# Minibinder design review: the anti-sigma factor antagonist of Xylanibacillus composti

A serine at the start of a helix, just after an aspartate, marked the binding site on this target, the anti-sigma factor antagonist from Xylanibacillus composti.

Target sequence: MKQVKFQVRTEETEQKITIVAEGELDLSTAPKLTEVIGQSVGRTDKLLEMDLGALQYIDSTGLGVMISMLKERDRLNAGVAISNIPPKIKRLFDITGVSRFLGGSRQ

Starting minibinder, 77 residues in three helices: MDEIEELMEELREYIRSLPPDEALQMVKRFILLDSRNYREELAEIEKSEESREARERAEERYKENLRFHLKILKEMQ

Computed backbone of the complex, before any changes:
Amino acid sequence: MKQVKFQVRTEETEQKITIVAEGELDLSTAPKLTEVIGQSVGRTDKLLEMDLGALQYIDSTGLGVMISMLKERDRLNAGVAISNIPPKIKRLFDITGVSRFLGGSRQ
Amino acid sequence: MDEIEELMEELREYIRSLPPDEALQMVKRFILLDSRNYREELAEIEKSEESREARERAEERYKENLRFHLKILKEMQ
């Protein structure tokens, strides 16, 4: 009946830390993602990757979390990427202008 | 509560980092995105014959997001 479970986990290799987000990311679940990002965002020795392949829903607060992560990594001069963006969610990134920060900001 | 307040502060900092006209447009786009999501949720609820409770949850999500962004707009002016 209720399918709004949000899960987040991290995976770490020698080269990167990957945060995997699954389910629905909205105002009620965004704090969970922010907490996990906060545990990793300062690790400037590795690329920080956000994997959205299992994300089913995102709203403006979830987009804000993505932007905050990107801004902080930029401030730290550290590598960041968002990967596996589902097509529906990619359209939302494009509509809001967030994709400018994803596609070209790290060259 | 405290977690949502921290999120709100992070978004304010991002929006303040933009030129003023871009900041306003970003908040407008956020509001439009949430409105679009709300309409899509209502359409899916109608097709699935889900309960009044599902409609109320979708409305609450939209209202909370709108309140969030209206507060940002007020603080910009």

The structures and the effect of every substitution were inferred from computational predictions, not measured.

Initially, that serine, target Ser60, formed hydrogen bonds with binder Asp34 and His69. Binder helix 1 ran from target Pro31 toward Lys71, helix 2 covered target Leu63, Leu92 and Thr96, and helix 3 reached target Glu24 and Asp26.

## The hydrophobic patch under helix 2

In terms of predicted binding, L18F with F30L was an improvement over the starting design. Binder Phe30 had rested against target Ser60 and Ile67; in a shifted pose, Leu30 met Ile95 and Thr96. Binder position 18, previously without a steady contact, now grazed target Thr96 and Arg100. The smaller residue at 30 may have let the helices settle, though neither substitution was tested alone. This candidate became the current lead.

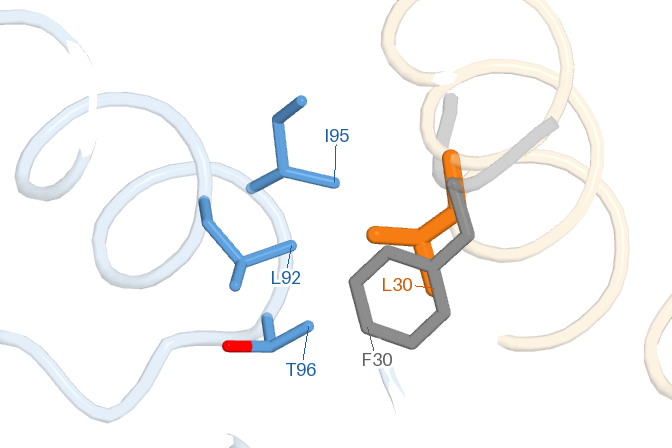
F30L beside target Leu92, Ile95 and Thr96, with the old side chain gray, the new one orange and target residues blue. Here and below, any dashes link polar atoms that lie close in one sampled model; the text goes by what most predictions agree on, which may be fewer bonds.

Binding-wise, the E3S and L30W variant was predicted to be severely impaired. Binder Glu3 had touched target Pro31, and binder Leu30 target Ile95 and Thr96, but this candidate could not be placed reliably. Tryptophan was plausibly too bulky.

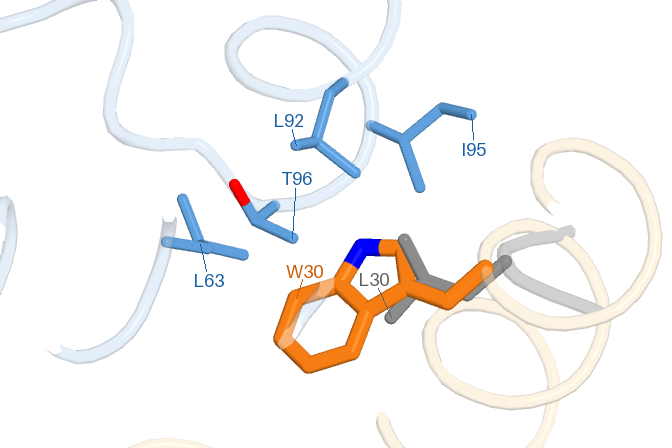
L30W overlaid on the earlier pose, with target Leu63, Leu92, Ile95 and Thr96.

## The acidic loops and their surroundings

Following N37K and E40Y, the complex showed much weaker predicted binding. Both binder positions had only brushed target Lys88. Now Lys37 formed salt bridges with target Glu24 and Asp26, while Tyr40 hydrogen-bonded to target Glu24. The pose shifted and binder Met26, Leu30 and Leu33 left target Ile95, suggesting that the polar gains did not repay the lost packing.

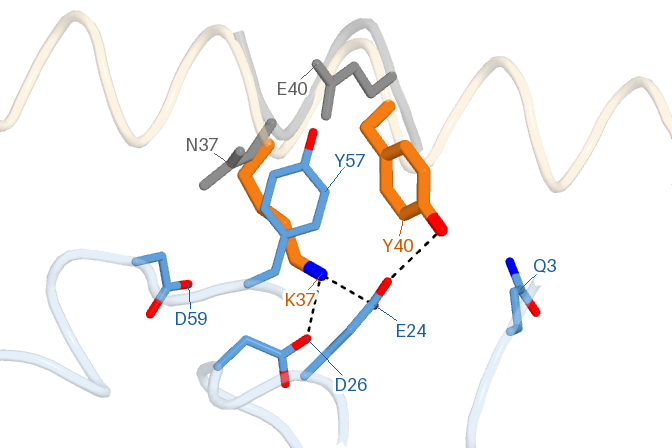
N37K and E40Y near target Glu24, Asp26 and Tyr57.

For computed binding, L7F with R61N was a large step backward from the current lead. Binder Leu7 had touched target Val65, and Phe7 added Ala30, Thr34, Thr61 and Gly64. Binder Asn61 hydrogen-bonded to target Tyr57 but lacked arginine's salt bridges to Glu24 and Asp26. Lost charge pairing was a likely cause, although the ring may also have crowded the interface.

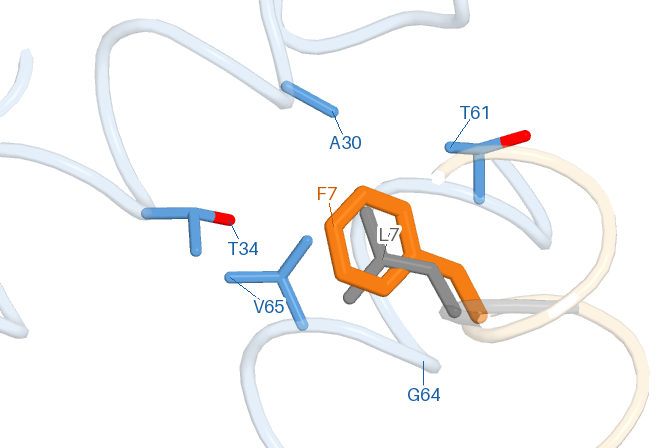
L7F among target Ala30, Thr34, Thr61, Gly64 and Val65.

The N37L and E53D candidate was impaired in modelled binding. Binder Leu37 leaned on target Lys88, which asparagine had scarcely reached, and binder position 53 had no steady contact either way. A hydrophobic side chain may have suited this polar edge poorly.

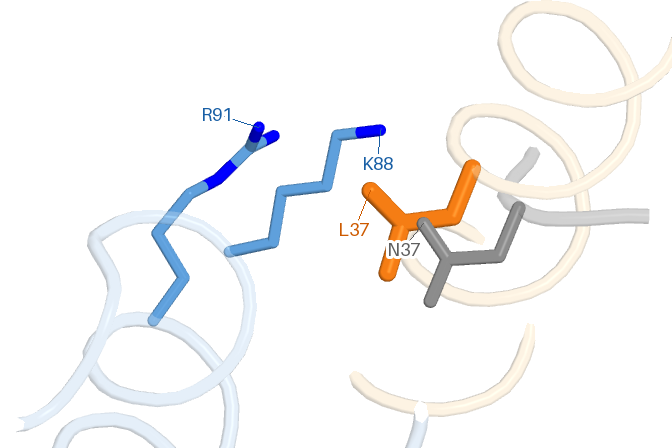
N37L near target Lys88 and Arg91.

After E64Q and N65F, predicted binding fell sharply. Binder Glu64 had lacked a steady partner, whereas Asn65 had hydrogen-bonded to target Asp59. No dependable pose emerged, but replacing a hydrogen-bond donor with a bulky ring beside a carboxylate was the likelier problem.

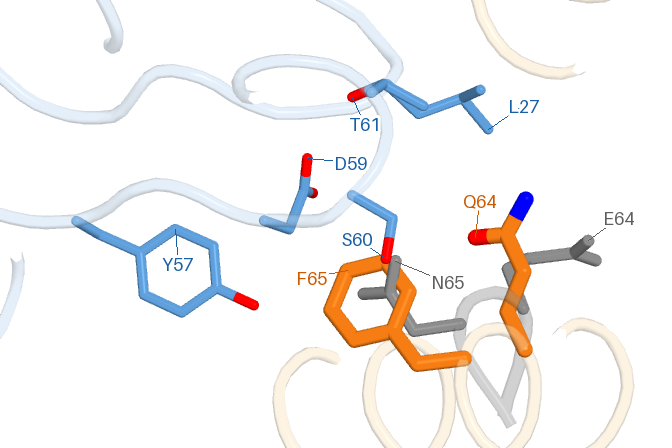
E64Q and N65F with target Leu27, Tyr57, Asp59, Ser60 and Thr61.

## The target's central helix

In predicted binding, Y14K with L33V was a step back from the current lead. Binder Tyr14 had contacted target Ile67, Thr96 and Val98, hydrogen-bonding to the Thr96 backbone. In a shifted pose, binder Lys14 instead met target Ser68 and paired with Glu72. Binder Val33 kept target Leu92 and exchanged Ile95 for Leu63. Both substitutions may have reduced hydrophobic burial.

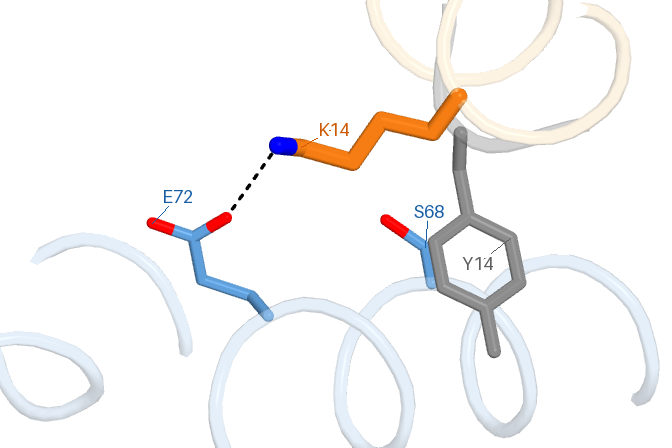
Y14K with target Ser68 and Glu72.

Binding-wise, the Y14L and L33I variant was predicted to be improved. The pose moved, and binder Leu14 gave up tyrosine's reach toward target Thr96 to lie along Gly64, Ile67, Ser68 and Lys71. Binder Ile33 kept target Leu92 and Ile95 and added Asp59, Ser60, Leu63 and Thr96. Glycine leaves a hollow on a helix that leucine can fill, but either substitution could have supplied the gain. Both were carried forward.

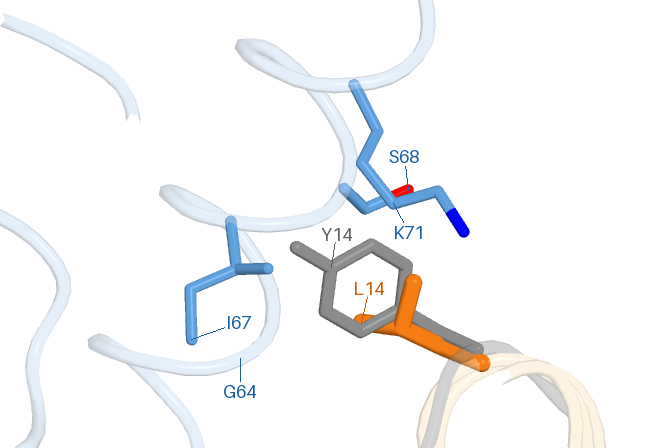
Y14L against target Gly64, Ile67, Ser68 and Lys71.

Following L11K and E44Q, the complex showed essentially unchanged predicted binding. Binder Leu11 had covered target Thr61 and Gly64; Lys11 hydrogen-bonded to target Ser60 and Thr61, perhaps an even trade. Binder position 44 lost a faint contact with target Met1, and binder Glu40 its salt bridge to target Lys88. The current lead stayed.

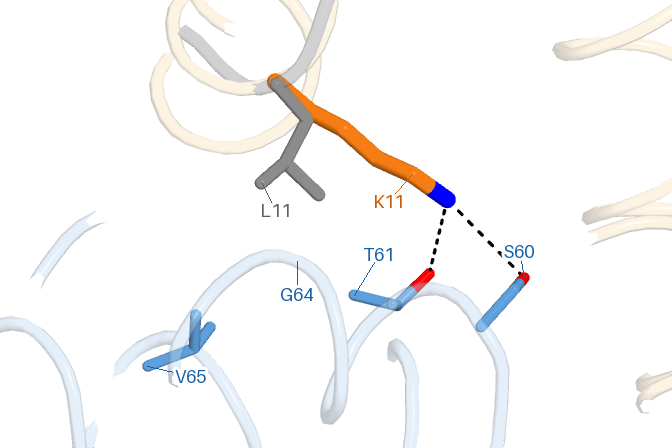
L11K beside target Ser60, Thr61, Gly64 and Val65.

In terms of modelled binding, L14Y with E40W was a major setback. Binder Tyr14 touched target Ile67 and Phe101, abandoning leucine's seat over Gly64, while binder Trp40 merely skimmed target Lys88. The salt bridge there had vanished in the previous candidate without net cost, so the aromatic side chains themselves seemed the likelier cause.

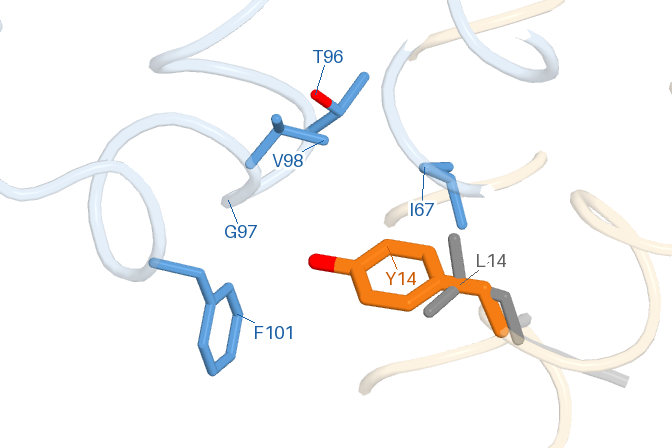
L14Y with target Ile67, Thr96, Gly97, Val98 and Phe101.

The S17W and R29A candidate was expected to bind more weakly. Binder Trp17 replaced a hydrogen bond to target Lys71 with packing, and binder position 29 moved from target Thr96 to Val98. Binder Met8 and Leu11 also lost contacts, so helix 1 may have been partly unseated.

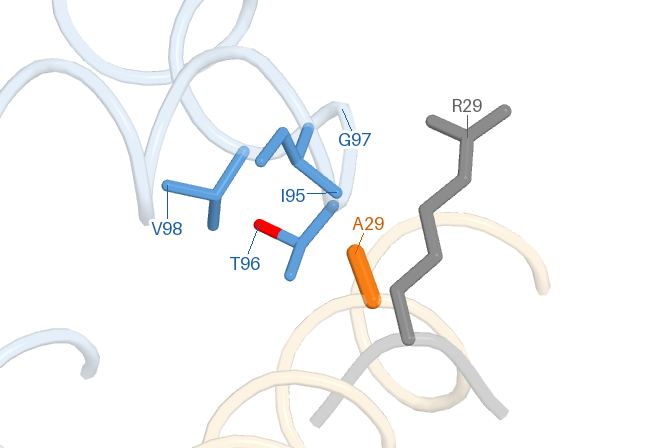
R29A near target Ile95, Thr96, Gly97 and Val98.

With L14D and E41Q, the complex showed greatly impaired computed binding. Binder Asp14 hydrogen-bonded to target Ser68 but surrendered leucine's packing along that helix. Binder position 41 still only grazed target Tyr57. Placing a charge on a largely nonpolar surface probably cost the most.

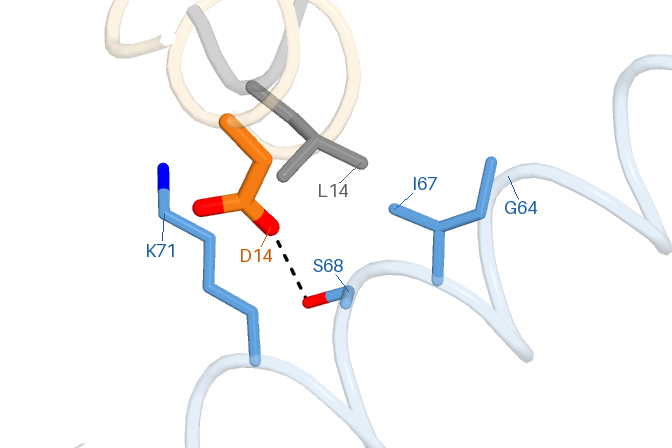
L14D facing target Gly64, Ile67, Ser68 and Lys71.

## The rim of the interface

For predicted binding, N37G with E50D was a large step backward. In the current lead, binder Asn37 lay against target Tyr57 and hydrogen-bonded to the Ile58 backbone. Glycine did neither and may have loosened helix 2, where Ile33 also lost contacts. Binder position 50 had no steady partner before or after.

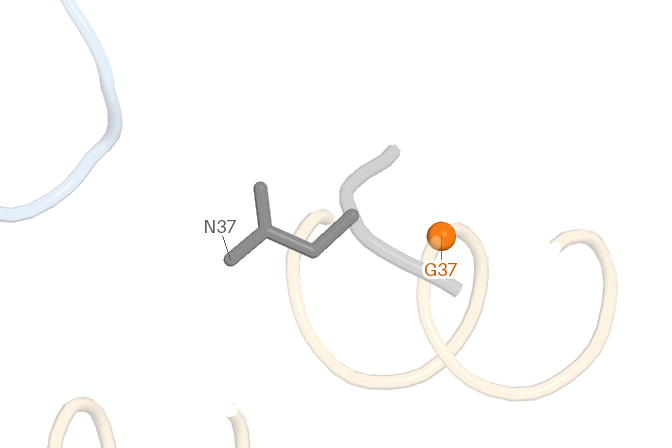
N37G, with no target residue near enough to draw.

Binding-wise, the M8S and R36S variant was strongly impaired in the prediction. Binder Met8 had rested on target Leu27, which Ser8 hardly reached, and binder position 36 lost its light touch on target Ile95. Reduced packing and serine's low helix propensity could both have contributed.

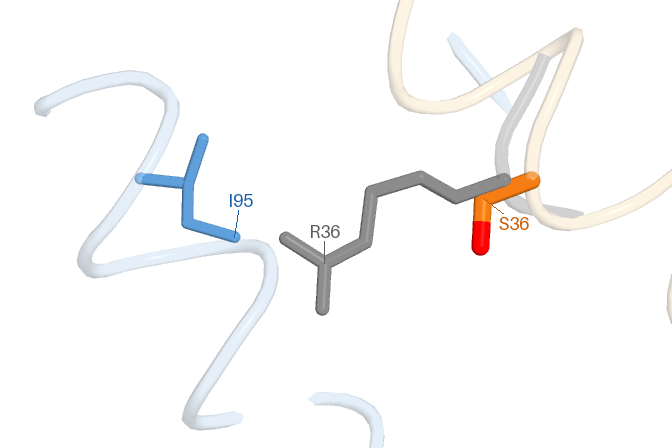
R36S near target Ile95.

Following Q25E and A58V, the complex showed improved predicted binding. Neither binder position had held a steady contact, and now only Glu25 brushed target Phe101, so direct contacts did not explain the gain. Elsewhere, binder Leu7 reached target Val65, binder Met26 met target Phe101, and binder Arg29 hydrogen-bonded to the target Thr96 backbone, while other contacts lapsed. This candidate became the current lead.

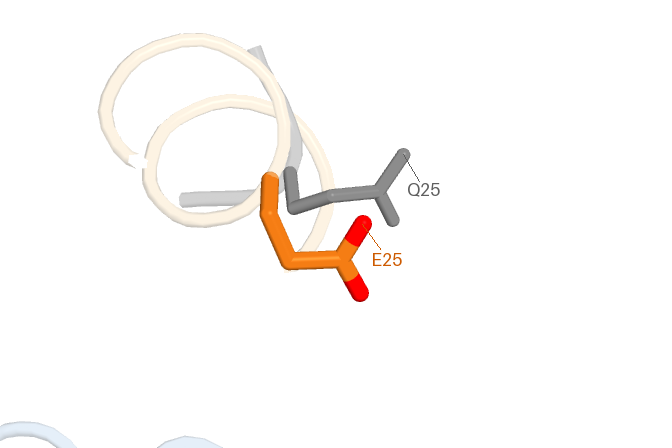
Q25E, with no target residue within drawing distance.

In terms of expected binding, I4F with R36I was a step backward. Binder Phe4 touched target Leu27 just as isoleucine had. Binder Arg36 had by now spanned target Leu92, Ile95 and Thr96, whereas its replacement reached only Leu92, suggesting that side-chain length mattered.

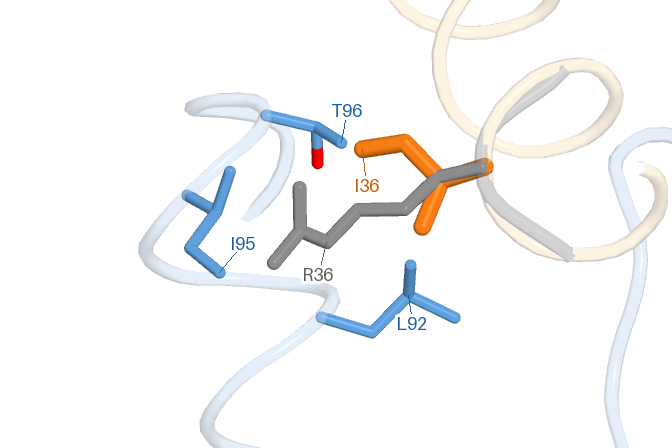
R36I beside target Leu92, Ile95 and Thr96.

## The whole interface

The best design carried Y14L, L18F, Q25E, F30L, L33I and A58V. It was predicted to bind far better than the start, with a confidently modelled interface.

Final sequence: MDEIEELMEELRELIRSFPPDEALEMVKRLILIDSRNYREELAEIEKSEESREARERVEERYKENLRFHLKILKEMQ

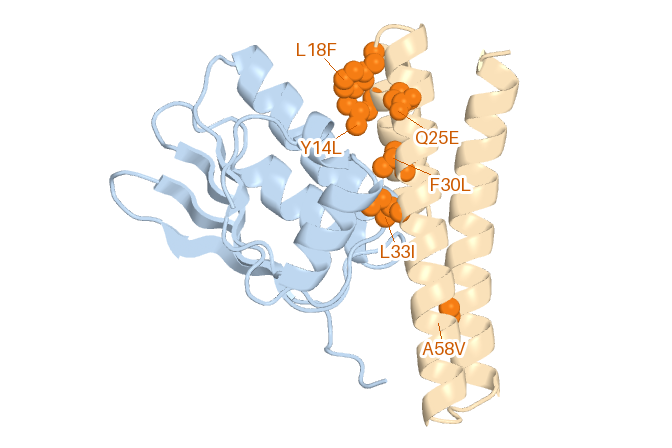
The final complex, with the target pale blue, the binder pale orange and substituted side chains as orange spheres.

The predictions favored medium-sized aliphatic side chains at the center: binder Leu14 over target Gly64 and Ile67, and binder Leu30 and Ile33 around target Leu63. Binder Ile4, Leu7 and Met8 extended that surface toward target Leu27 and Pro31, while binder position 11 tolerated lysine.

Around this core, they favored matched polar partners: binder Arg61 with target Glu24 and Asp26, binder Asn65 with target Asp59, binder Asn37 with the target Ile58 backbone, and the long binder Arg36 across the rim. Binder Asp34 retained its hydrogen bonding to target Ser60 but was never varied.

Because substitutions came in pairs, these preferences remained inferences. The predictions disfavored candidates with tryptophan at binder position 30, phenylalanine at 65, a charge at 14, a replacement for Asn37, or shorter side chains at 36 and 61.